# Substitutions in a minibinder against Endonuclease V

The target was Endonuclease V from the PVC group, possibly a single domain of it.

Target sequence: MTIACIDVGYTESETDPTKAIAACVVINDWSDIASGSEHVVNLSNVRDYQPGRFYLRELPCIEAVLAVLPRSPTCIVIDGYVWLSDQKHPGLGKYLYDAVNQQVPVIGVAKNPFKGSDHTHELCRGGSNRPLYITSIGIPTAEAASNIAAMHGPHRFPWILKRVDRLSRGEQPE

Starting minibinder sequence: MTKEEVVELIRKYIEEEFAAGEITSLQEYDNAAIYAEIAIEKYAKETGAPEEIFAEDMKELMKFFLKKLLQ

Modelled complex:
Amino acid sequence: MTIACIDVGYTESETDPTKAIAACVVINDWSDIASGSEHVVNLSNVRDYQPGRFYLRELPCIEAVLAVLPRSPTCIVIDGYVWLSDQKHPGLGKYLYDAVNQQVPVIGVAKNPFKGSDHTHELCRGGSNRPLYITSIGIPTAEAASNIAAMHGPHRFPWILKRVDRLSRGEQPE
Amino acid sequence: MTKEEVVELIRKYIEEEFAAGEITSLQEYDNAAIYAEIAIEKYAKETGAPEEIFAEDMKELMKFFLKKLLQ
């Protein structure tokens, strides 16, 4: 089983085009306590942000780090939503699922609620009373939430998702 | 609701999300932009008015909040 956890960080500059770091941490089981492998791609031609169309900026970055993996993952985990409301308003994860030809399940893990959402699974971890908001496609959302709940770590955010976030901010891979 | 009330609803929503710490990234900001689109679609469906009557209001409002995010 190959689970790809992905995040992208951006650096804005007054003088240079926006840069991005696309990071991917691969684990073999949901409860793994260490990275199987870690991957980073630096990008210098990031699209300008368009309101309501964030995926136009981030999806190419995600595709770039997926392309360096030696084999296709069996599941992808991203920061954010697959669906913003009841399968009517796609999030980043839905566009990613389509970009991988609907062959790989996508799980979205969001840290903040979306007011129009009625299909997310709220998951509390680490004694926190502030849930993570789970959406998915290609896998039942209750199963996706169970998999995220099984991830290592005593805190609200799983260790692996914190790790990929730090890589996307410029920390070096192992 | 009037057009002006819809614009004020959207503004208040975004202000409340910033105040609650629920918009801390461009992706979360973009979710607020999508919420605004949904509210406008609902108004247009209910009234028969074209969505483009909101174009200038939304351009100004989203530009203002995007600057707030990036500061």
């Amino acid at each position: 089983m190959t689970i790809a956890c992905i995040d992208v960080g951006y650096t804005e500059s007054e003088t240079d085009p926006t840069k991005a770091i696309a990071a991917c941490v691969v684990i073999n089981d949901w409860s793994d306590i260490a990275s199987g492998s870690e991957h980073v791609v630096n990008l210098s031609n990031v699209r300008d942000y368009q309101p309501g169309r964030f995926y136009l900026r981030e999806l190419p970055c995600i595709e770039a780090v997926l392309a360096v993996l030696p084999r296709s993952p069996t599941c992808i985990v991203i920061d954010g939503y697959v669906w913003l409301s009841d399968q009517k308003h796609p999030g980043l994860g839905k566009y990613l699922y389509d970009a991988v030809n609907q062959q790989v399940p996508v799980i979205g893990v969001a840290k903040n609620p979306f007011k129009g959402s009625d299909h997310t699974h709220e998951l509390c971890r680490g004694g926190s009373n502030r849930p993570l908001y789970i959406t998915s496609i290609g896998i039942p959302t209750a199963e996706a939430a169970s998999n995220i709940a099984a991830m290592h770590g005593p805190h609200r955010f799983p260790w692996i998702l914190k790790r990929v976030d730090r890589l996307s901010r410029g920390e070096q891979p192992e | 609701m009037t057009k002006e009330e819809v614009v004020e609803l959207i503004r208040k929503y975004i202000e409340e999300e910033f105040a609650a710490g629920e918009i801390t990234s461009l992706q979360e900001y973009d979710n607020a932009a999508i919420y605004a689109e949904i509210a406008i679609e609902k108004y247009a469906k209910e009234t028969g008015a074209p969505e483009e009557i909101f174009a200038e209001d939304m351009k100004e409002l989203m530009k203002f909040f995007l600057k707030k995010l990036l500061q």

All structures and binding outcomes described here came from computation rather than measurement.

## Asp30Ser

Asp30Ser, in the binder's second helix, was predicted to bind far more weakly than the starting design, which served as the reference. Asp30 had hydrogen-bonded to target Tyr49 and to the backbone of target Gly52, Arg53 and Phe54. With serine, the binder could not be placed reliably on the target. A carboxylate can accept hydrogen bonds from several backbone amides at once, and a short, neutral serine probably could not take over that role.

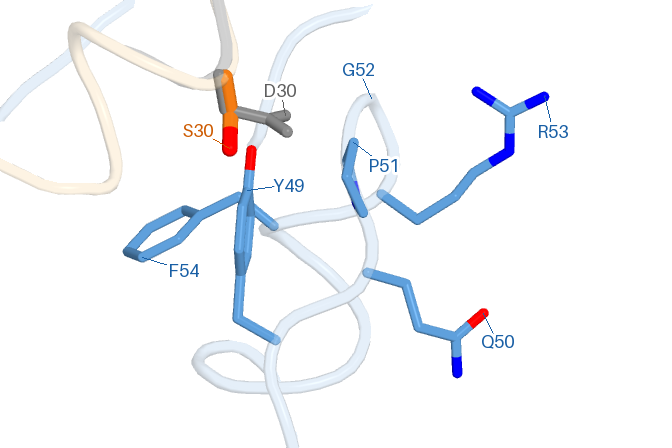
Asp30Ser overlaid on the reference complex near target Tyr49 through Phe54, with the old side chain gray, the new one orange and target residues blue. In every panel, a dashed line is a polar contact in that particular model; the text counts only contacts that most of the models share.

## Tyr13His

In the first helix, Tyr13His was expected to help, and this variant became the reference. Histidine lay against target Lys115, just as tyrosine had. Elsewhere some contacts disappeared, including a hydrogen bond from the backbone of binder Glu22 to target Asn112, so the contacts did not explain the improvement.

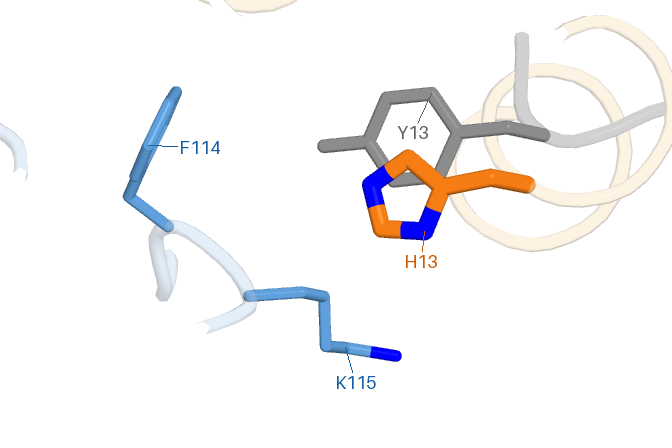
Tyr13His beside target Phe114 and Lys115.

## Gln27Leu/Asn31Met

The second-helix pair Gln27Leu/Asn31Met was expected to hurt and was not kept. Binder Gln27 had rested against target Phe54 while hydrogen-bonding to the backbone of target Asp79. Leucine touched both residues but had no polar group to make that bond. At binder position 31, methionine kept the contact with target Phe114 and exchanged target Leu84 for Tyr81. Binder Glu28 also lost its hydrogen bond to target Asn112. The lost polar interactions may have outweighed the new packing, although neither substitution was tested alone.

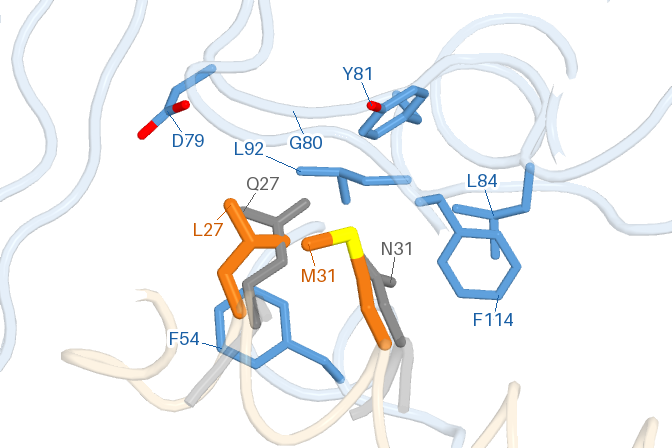
Gln27Leu/Asn31Met among target Phe54, Asp79, Tyr81, Leu84 and Phe114.

## Leu26Thr/Ile34Asn

Weaker binding was predicted for Leu26Thr/Ile34Asn, so the reference stood. Both substitutions made hydrophobic positions in the second helix more polar. Binder Leu26 had touched target Tyr49 and Phe54, whereas threonine reached only Tyr49. Asparagine at binder position 34 stayed against target Leu84 but traded target Gly52 for Phe114. Poorer coverage of these largely nonpolar surfaces was a plausible cause.

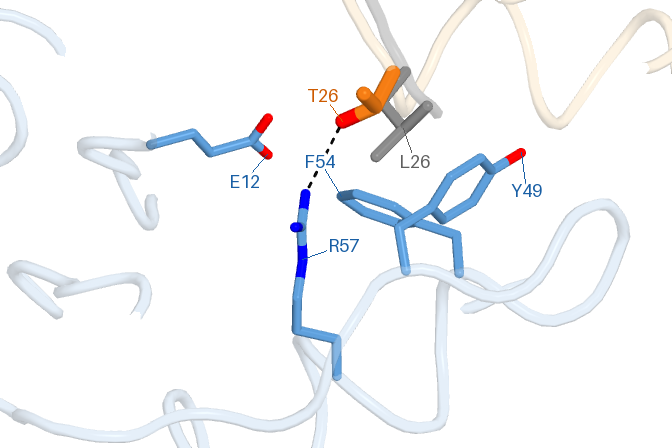
Leu26Thr with target Glu12, Tyr49, Phe54 and Arg57.

## Leu26Trp/Tyr29Leu

The Leu26Trp/Tyr29Leu variant was predicted to bind more weakly and was set aside. Tryptophan preserved the contacts with target Tyr49 and Phe54 and extended to target Glu12 and Arg57. One helical turn along, however, leucine failed to maintain the contact that binder Tyr29 had made with target Tyr49. Either the loss of that aromatic pairing or the bulk of tryptophan could have been responsible.

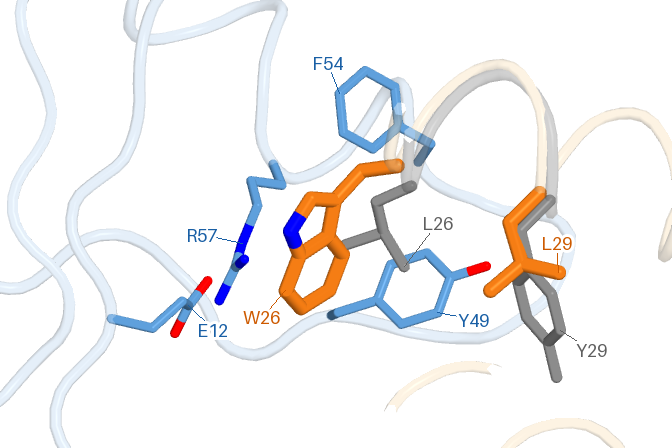
Leu26Trp/Tyr29Leu near target Glu12, Tyr49, Phe54 and Arg57.

## Glu28Asn/Glu37Trp

Glu28Asn/Glu37Trp, both in the second helix, was expected to hurt severely and was dropped. Asparagine at binder position 28 still hydrogen-bonded to target Asn112, though it no longer nestled against it. Binder Glu37 had formed a salt bridge with target Arg53, and the tryptophan replacing it found no lasting partner. Exchanging a charge pair for an unengaged hydrophobic ring may have been costly, but the effects of the two substitutions could not be separated.

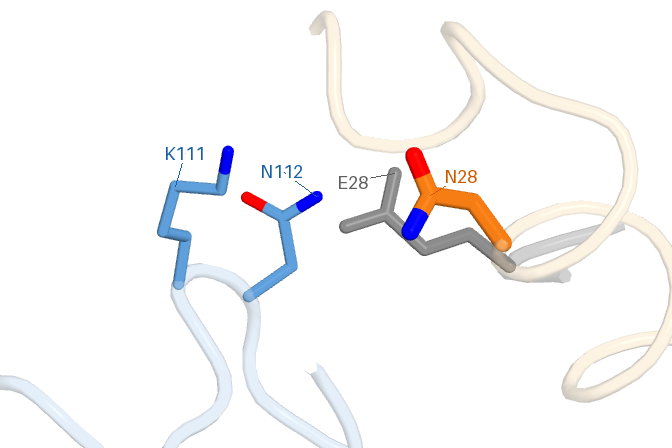
Glu28Asn beside target Lys111 and Asn112.

## Asp30Glu

With Asp30Glu, the binder was predicted to bind far more weakly, and aspartate was retained. The variant had no dependable modelled arrangement on the target. Glutamate carries the same charge as aspartate but is one methylene longer, which probably pushed the carboxylate out of register with the backbone of target Gly52 through Phe54. Together with the serine variant, this suggested that the site needed both a carboxylate and the reach of aspartate.

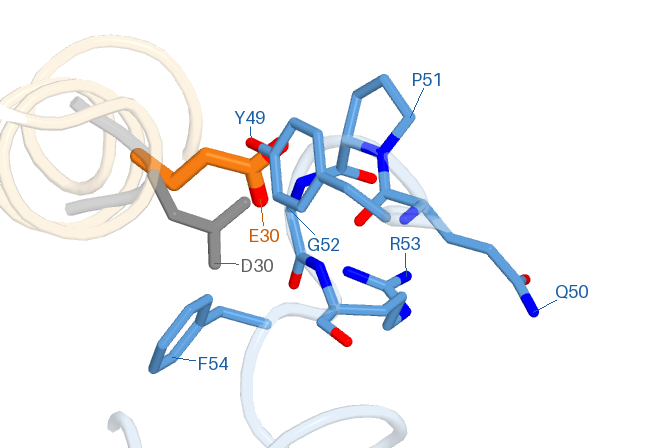
Asp30Glu superimposed on the reference complex, with target Tyr49 through Phe54.

## Tyr29Ile/Ile34His

Much weaker binding was predicted for Tyr29Ile/Ile34His, which was not carried forward. In the reference, binder Tyr29 lay against target Tyr49, and binder Ile34 against target Gly52 and Leu84. The variant's placement was too uncertain for new contacts to be read. Removing an aromatic ring at one site while adding a polar ring at the other may have disturbed both patches.

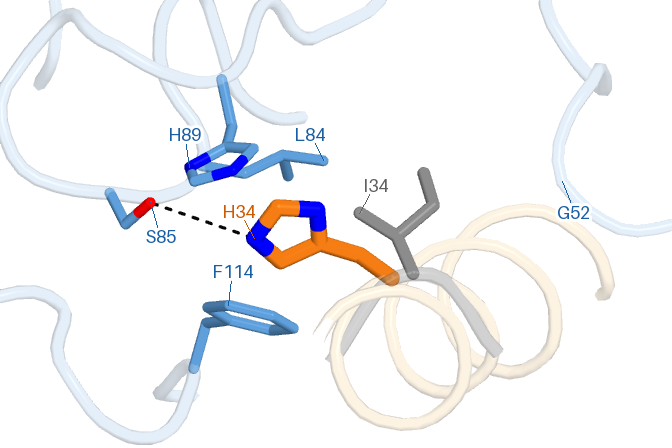
Ile34His with target Gly52, Leu84, Ser85, His89 and Phe114.

## Glu22Asn/Glu28Arg

Glu22Asn/Glu28Arg left predicted binding about the same, and the reference was unchanged. In the loop before the second helix, binder Glu22 had touched target Asn112 and Pro113, while asparagine kept only Asn112. Arginine at binder position 28 gave up the hydrogen bond to target Asn112 and formed a salt bridge with target Asp79, but also came close to the positive charge of target Lys111. Attraction and repulsion may have roughly cancelled, a reason to inspect all the neighbours of a new salt bridge.

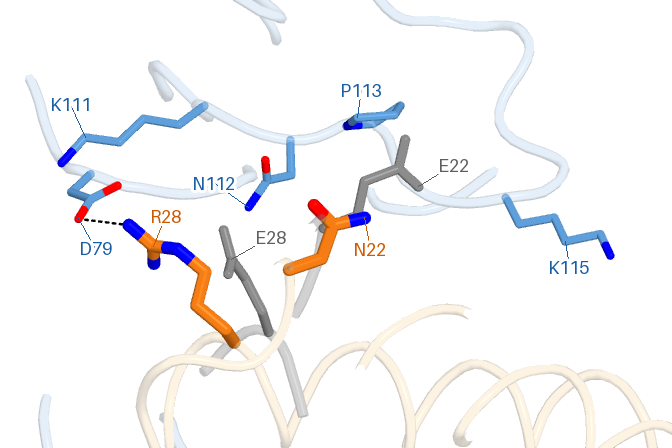
Glu22Asn/Glu28Arg near target Asp79, Lys111, Asn112 and Pro113.

## Ala33Arg

Ala33Arg was expected to make little difference and was not adopted. The alanine, in the second helix, had only grazed target Gly52, whereas arginine leaned on target Pro51. Meanwhile, binder Ile34 lost contact with target Gly52, and the salt bridge between binder Glu37 and target Arg53 disappeared. These losses may have offset the added packing. The result also suggested that this salt bridge was not indispensable.

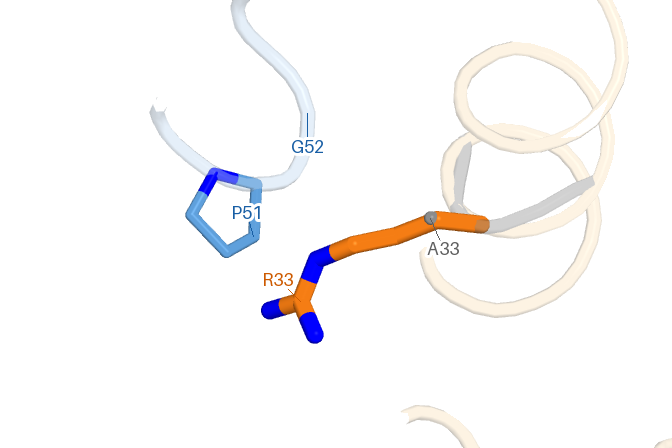
Ala33Arg next to target Pro51 and Gly52.

## Leu26Ile/Tyr35Lys

Combining Leu26Ile with Tyr35Lys was expected to hurt, and neither was kept. Like leucine, isoleucine met target Tyr49 and Phe54. Lysine, further along the second helix, kept tyrosine's contact with target Phe114 and added a hydrogen bond to the backbone of target Lys115, while binder His13 lost its contact with that residue. The contacts gave no clear explanation, although a flexible, positive side chain might suit a phenylalanine and lysine surface less well than an aromatic ring does.

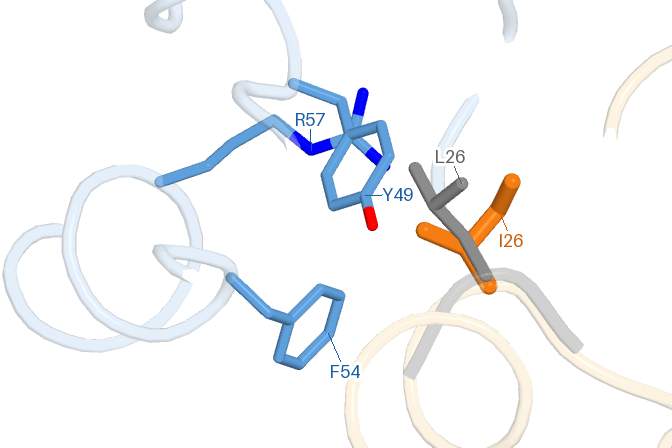
Leu26Ile beside target Tyr49, Phe54 and Arg57.

## Ile14Phe/Glu17Lys

The first-helix variant Ile14Phe/Glu17Lys was predicted to bind more tightly and became the reference, with His13 retained. Binder Glu17 had only brushed target Pro113 and Lys115, whereas lysine donated a hydrogen bond to the Pro113 backbone. Neither residue at binder position 14 made sustained contact with the target. Elsewhere, binder Tyr35, Ile38 and Met62 gained contacts with target Lys115, Phe114 and Pro51, respectively. The new hydrogen bond offered a direct explanation, but phenylalanine could also have contributed by adjusting the packing of the binder's helices.

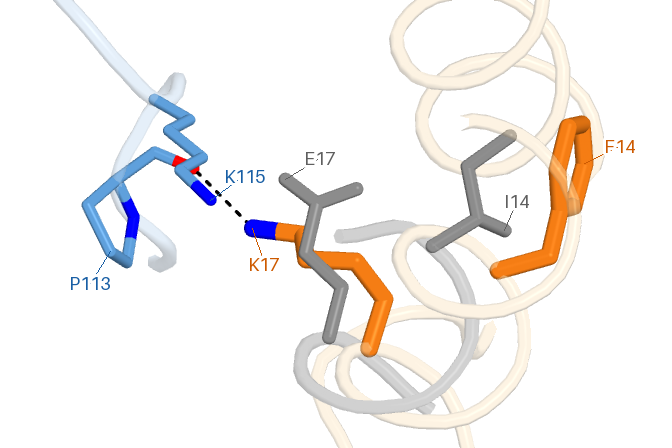
Ile14Phe/Glu17Lys with target Pro113 and Lys115.

## Ala33Val/Met62Tyr

Ala33Val/Met62Tyr was expected to help, and both substitutions joined the reference. Binder Ala33 had scarcely reached target Tyr49 and Gly52, while valine settled against target Pro51 and Gly52. In the third helix, binder Met62 had rested on target Pro51, which tyrosine only skimmed. A compact hydrophobic side chain plausibly fitted the proline and glycine surface well, though valine could not be credited without a variant carrying it alone.

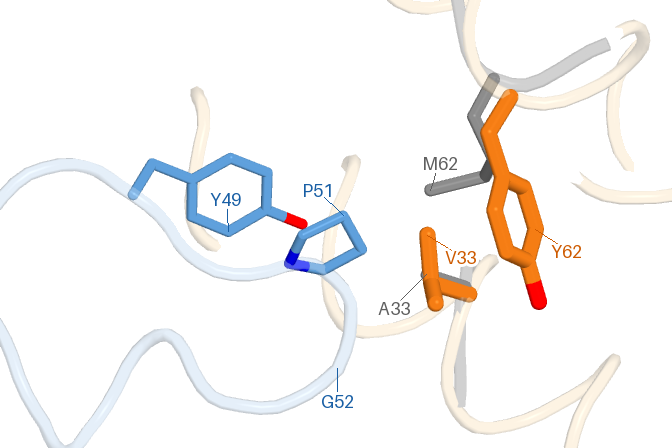
Ala33Val/Met62Tyr near target Tyr49, Pro51 and Gly52.

## Leu26His/Ile38Tyr

For Leu26His/Ile38Tyr, the prediction was weaker binding, so the reference stayed. Histidine retained the contacts with target Tyr49 and Phe54 and added hydrogen bonds to target Glu12 and Arg57. Tyrosine kept isoleucine's contacts with target His89 and Phe114, reached target Ser85 and hydrogen-bonded to His89. These gains did not account for the outcome. One possibility was that the new bonds failed to repay the cost of stripping water from the polar groups.

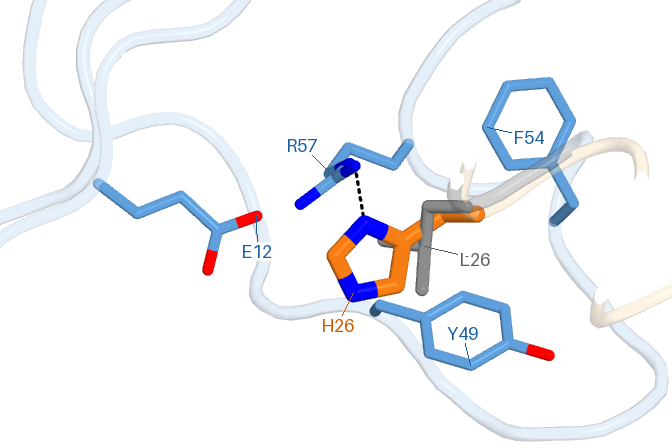
Leu26His among target Glu12, Tyr49, Phe54 and Arg57.

## His13Tyr/Ile38Met

His13Tyr/Ile38Met was predicted to bind about as tightly as the reference and did not replace it. The restored tyrosine touched target Lys115, as histidine had, and also hydrogen-bonded to its backbone. Methionine at binder position 38 kept target His89 but lost Phe114. Because histidine had earlier outperformed tyrosine, either the two substitutions offset each other or the preference at position 13 depended on its surroundings, which now included binder Phe14 and Lys17.

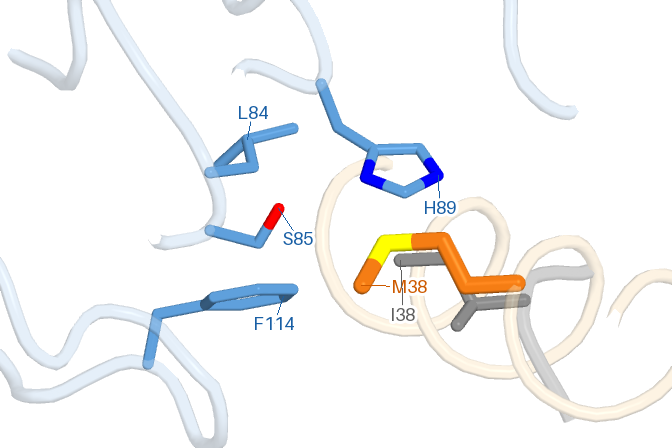
Ile38Met with target Leu84, Ser85, His89 and Phe114.

## Leu26Pro

On its own, Leu26Pro was expected to hurt, and leucine stayed. Near the start of the second helix, proline maintained the contact with target Phe54 but lost target Tyr49. This supported the inference that spanning both aromatic rings was useful, although proline's constraint on the backbone could also have mattered.

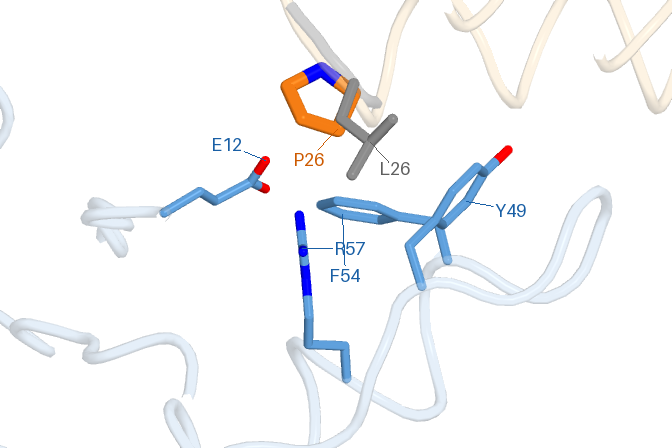
Leu26Pro near target Glu12, Tyr49, Phe54 and Arg57.

## Ile34Thr/Tyr35Thr

The Ile34Thr/Tyr35Thr variant was predicted to bind more weakly and was not retained. Threonine at binder position 34 kept target Leu84 but shifted from target Gly52 to Phe114, as asparagine had. Binder Tyr35 had covered target Phe114 and Lys115, which the shorter threonine hardly reached. Reduced packing was a likely cause, perhaps compounded by threonine's modest tendency to form helices.

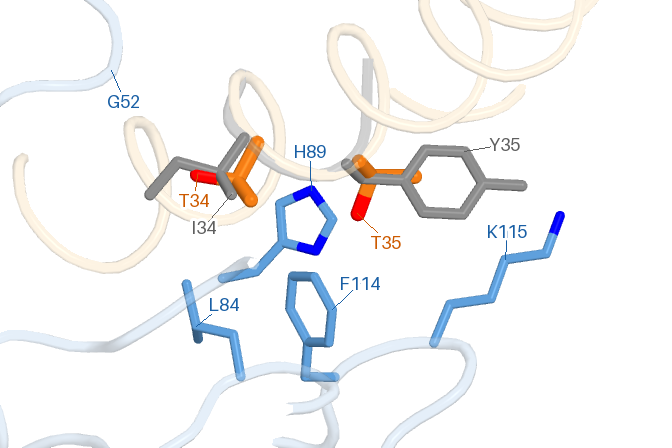
Ile34Thr/Tyr35Thr beside target Gly52, Leu84, Phe114 and Lys115.

## Tyr13His/Ile14Phe/Glu17Lys/Ala33Val/Met62Tyr

The best design overall carried Tyr13His/Ile14Phe/Glu17Lys/Ala33Val/Met62Tyr. It was predicted to bind far more tightly than the starting design, and its interface was modelled with confidence.

Final sequence: MTKEEVVELIRKHFEEKFAAGEITSLQEYDNAVIYAEIAIEKYAKETGAPEEIFAEDMKELYKFFLKKLLQ

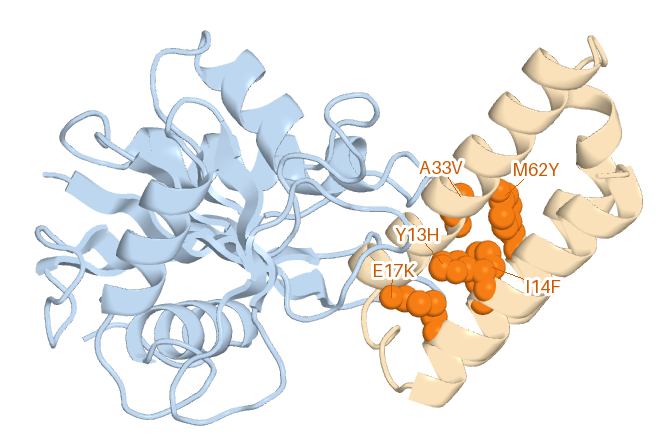
The whole final complex, with the target pale blue, the binder pale orange and the side chains that differ from the start as orange spheres.

## What the predictions favored

The binder's second helix carried most of the interface, and its clearest requirement was Asp30, bonded to target Tyr49 and the backbone of target Gly52 through Phe54. Around it, the predictions favored hydrophobic or aromatic side chains: binder Leu26 across target Tyr49 and Phe54, binder Tyr29 on target Tyr49, binder Val33 on target Pro51 and Gly52, binder Ile34 on target Gly52 and Leu84, and binder Tyr35 and Ile38 around target Phe114.

Polar support came from binder Gln27 at the backbone of target Asp79, binder Glu28 at target Lys111 and Asn112, and binder Glu37 at target Arg53. In the first helix, the favored design placed His13 against target Lys115 and Lys17 at the backbone of target Pro113. Most of these preferences came from paired substitutions, so Lys17 is best kept with Phe14, and Val33 with Tyr62.

The predictions argued against shortening or lengthening binder Asp30, replacing Leu26, putting polar residues at position 34, or removing the rings at positions 29 and 35. They also gave no consistent reward for extra bulk or extra hydrogen bonds where a hydrophobic side chain already fitted.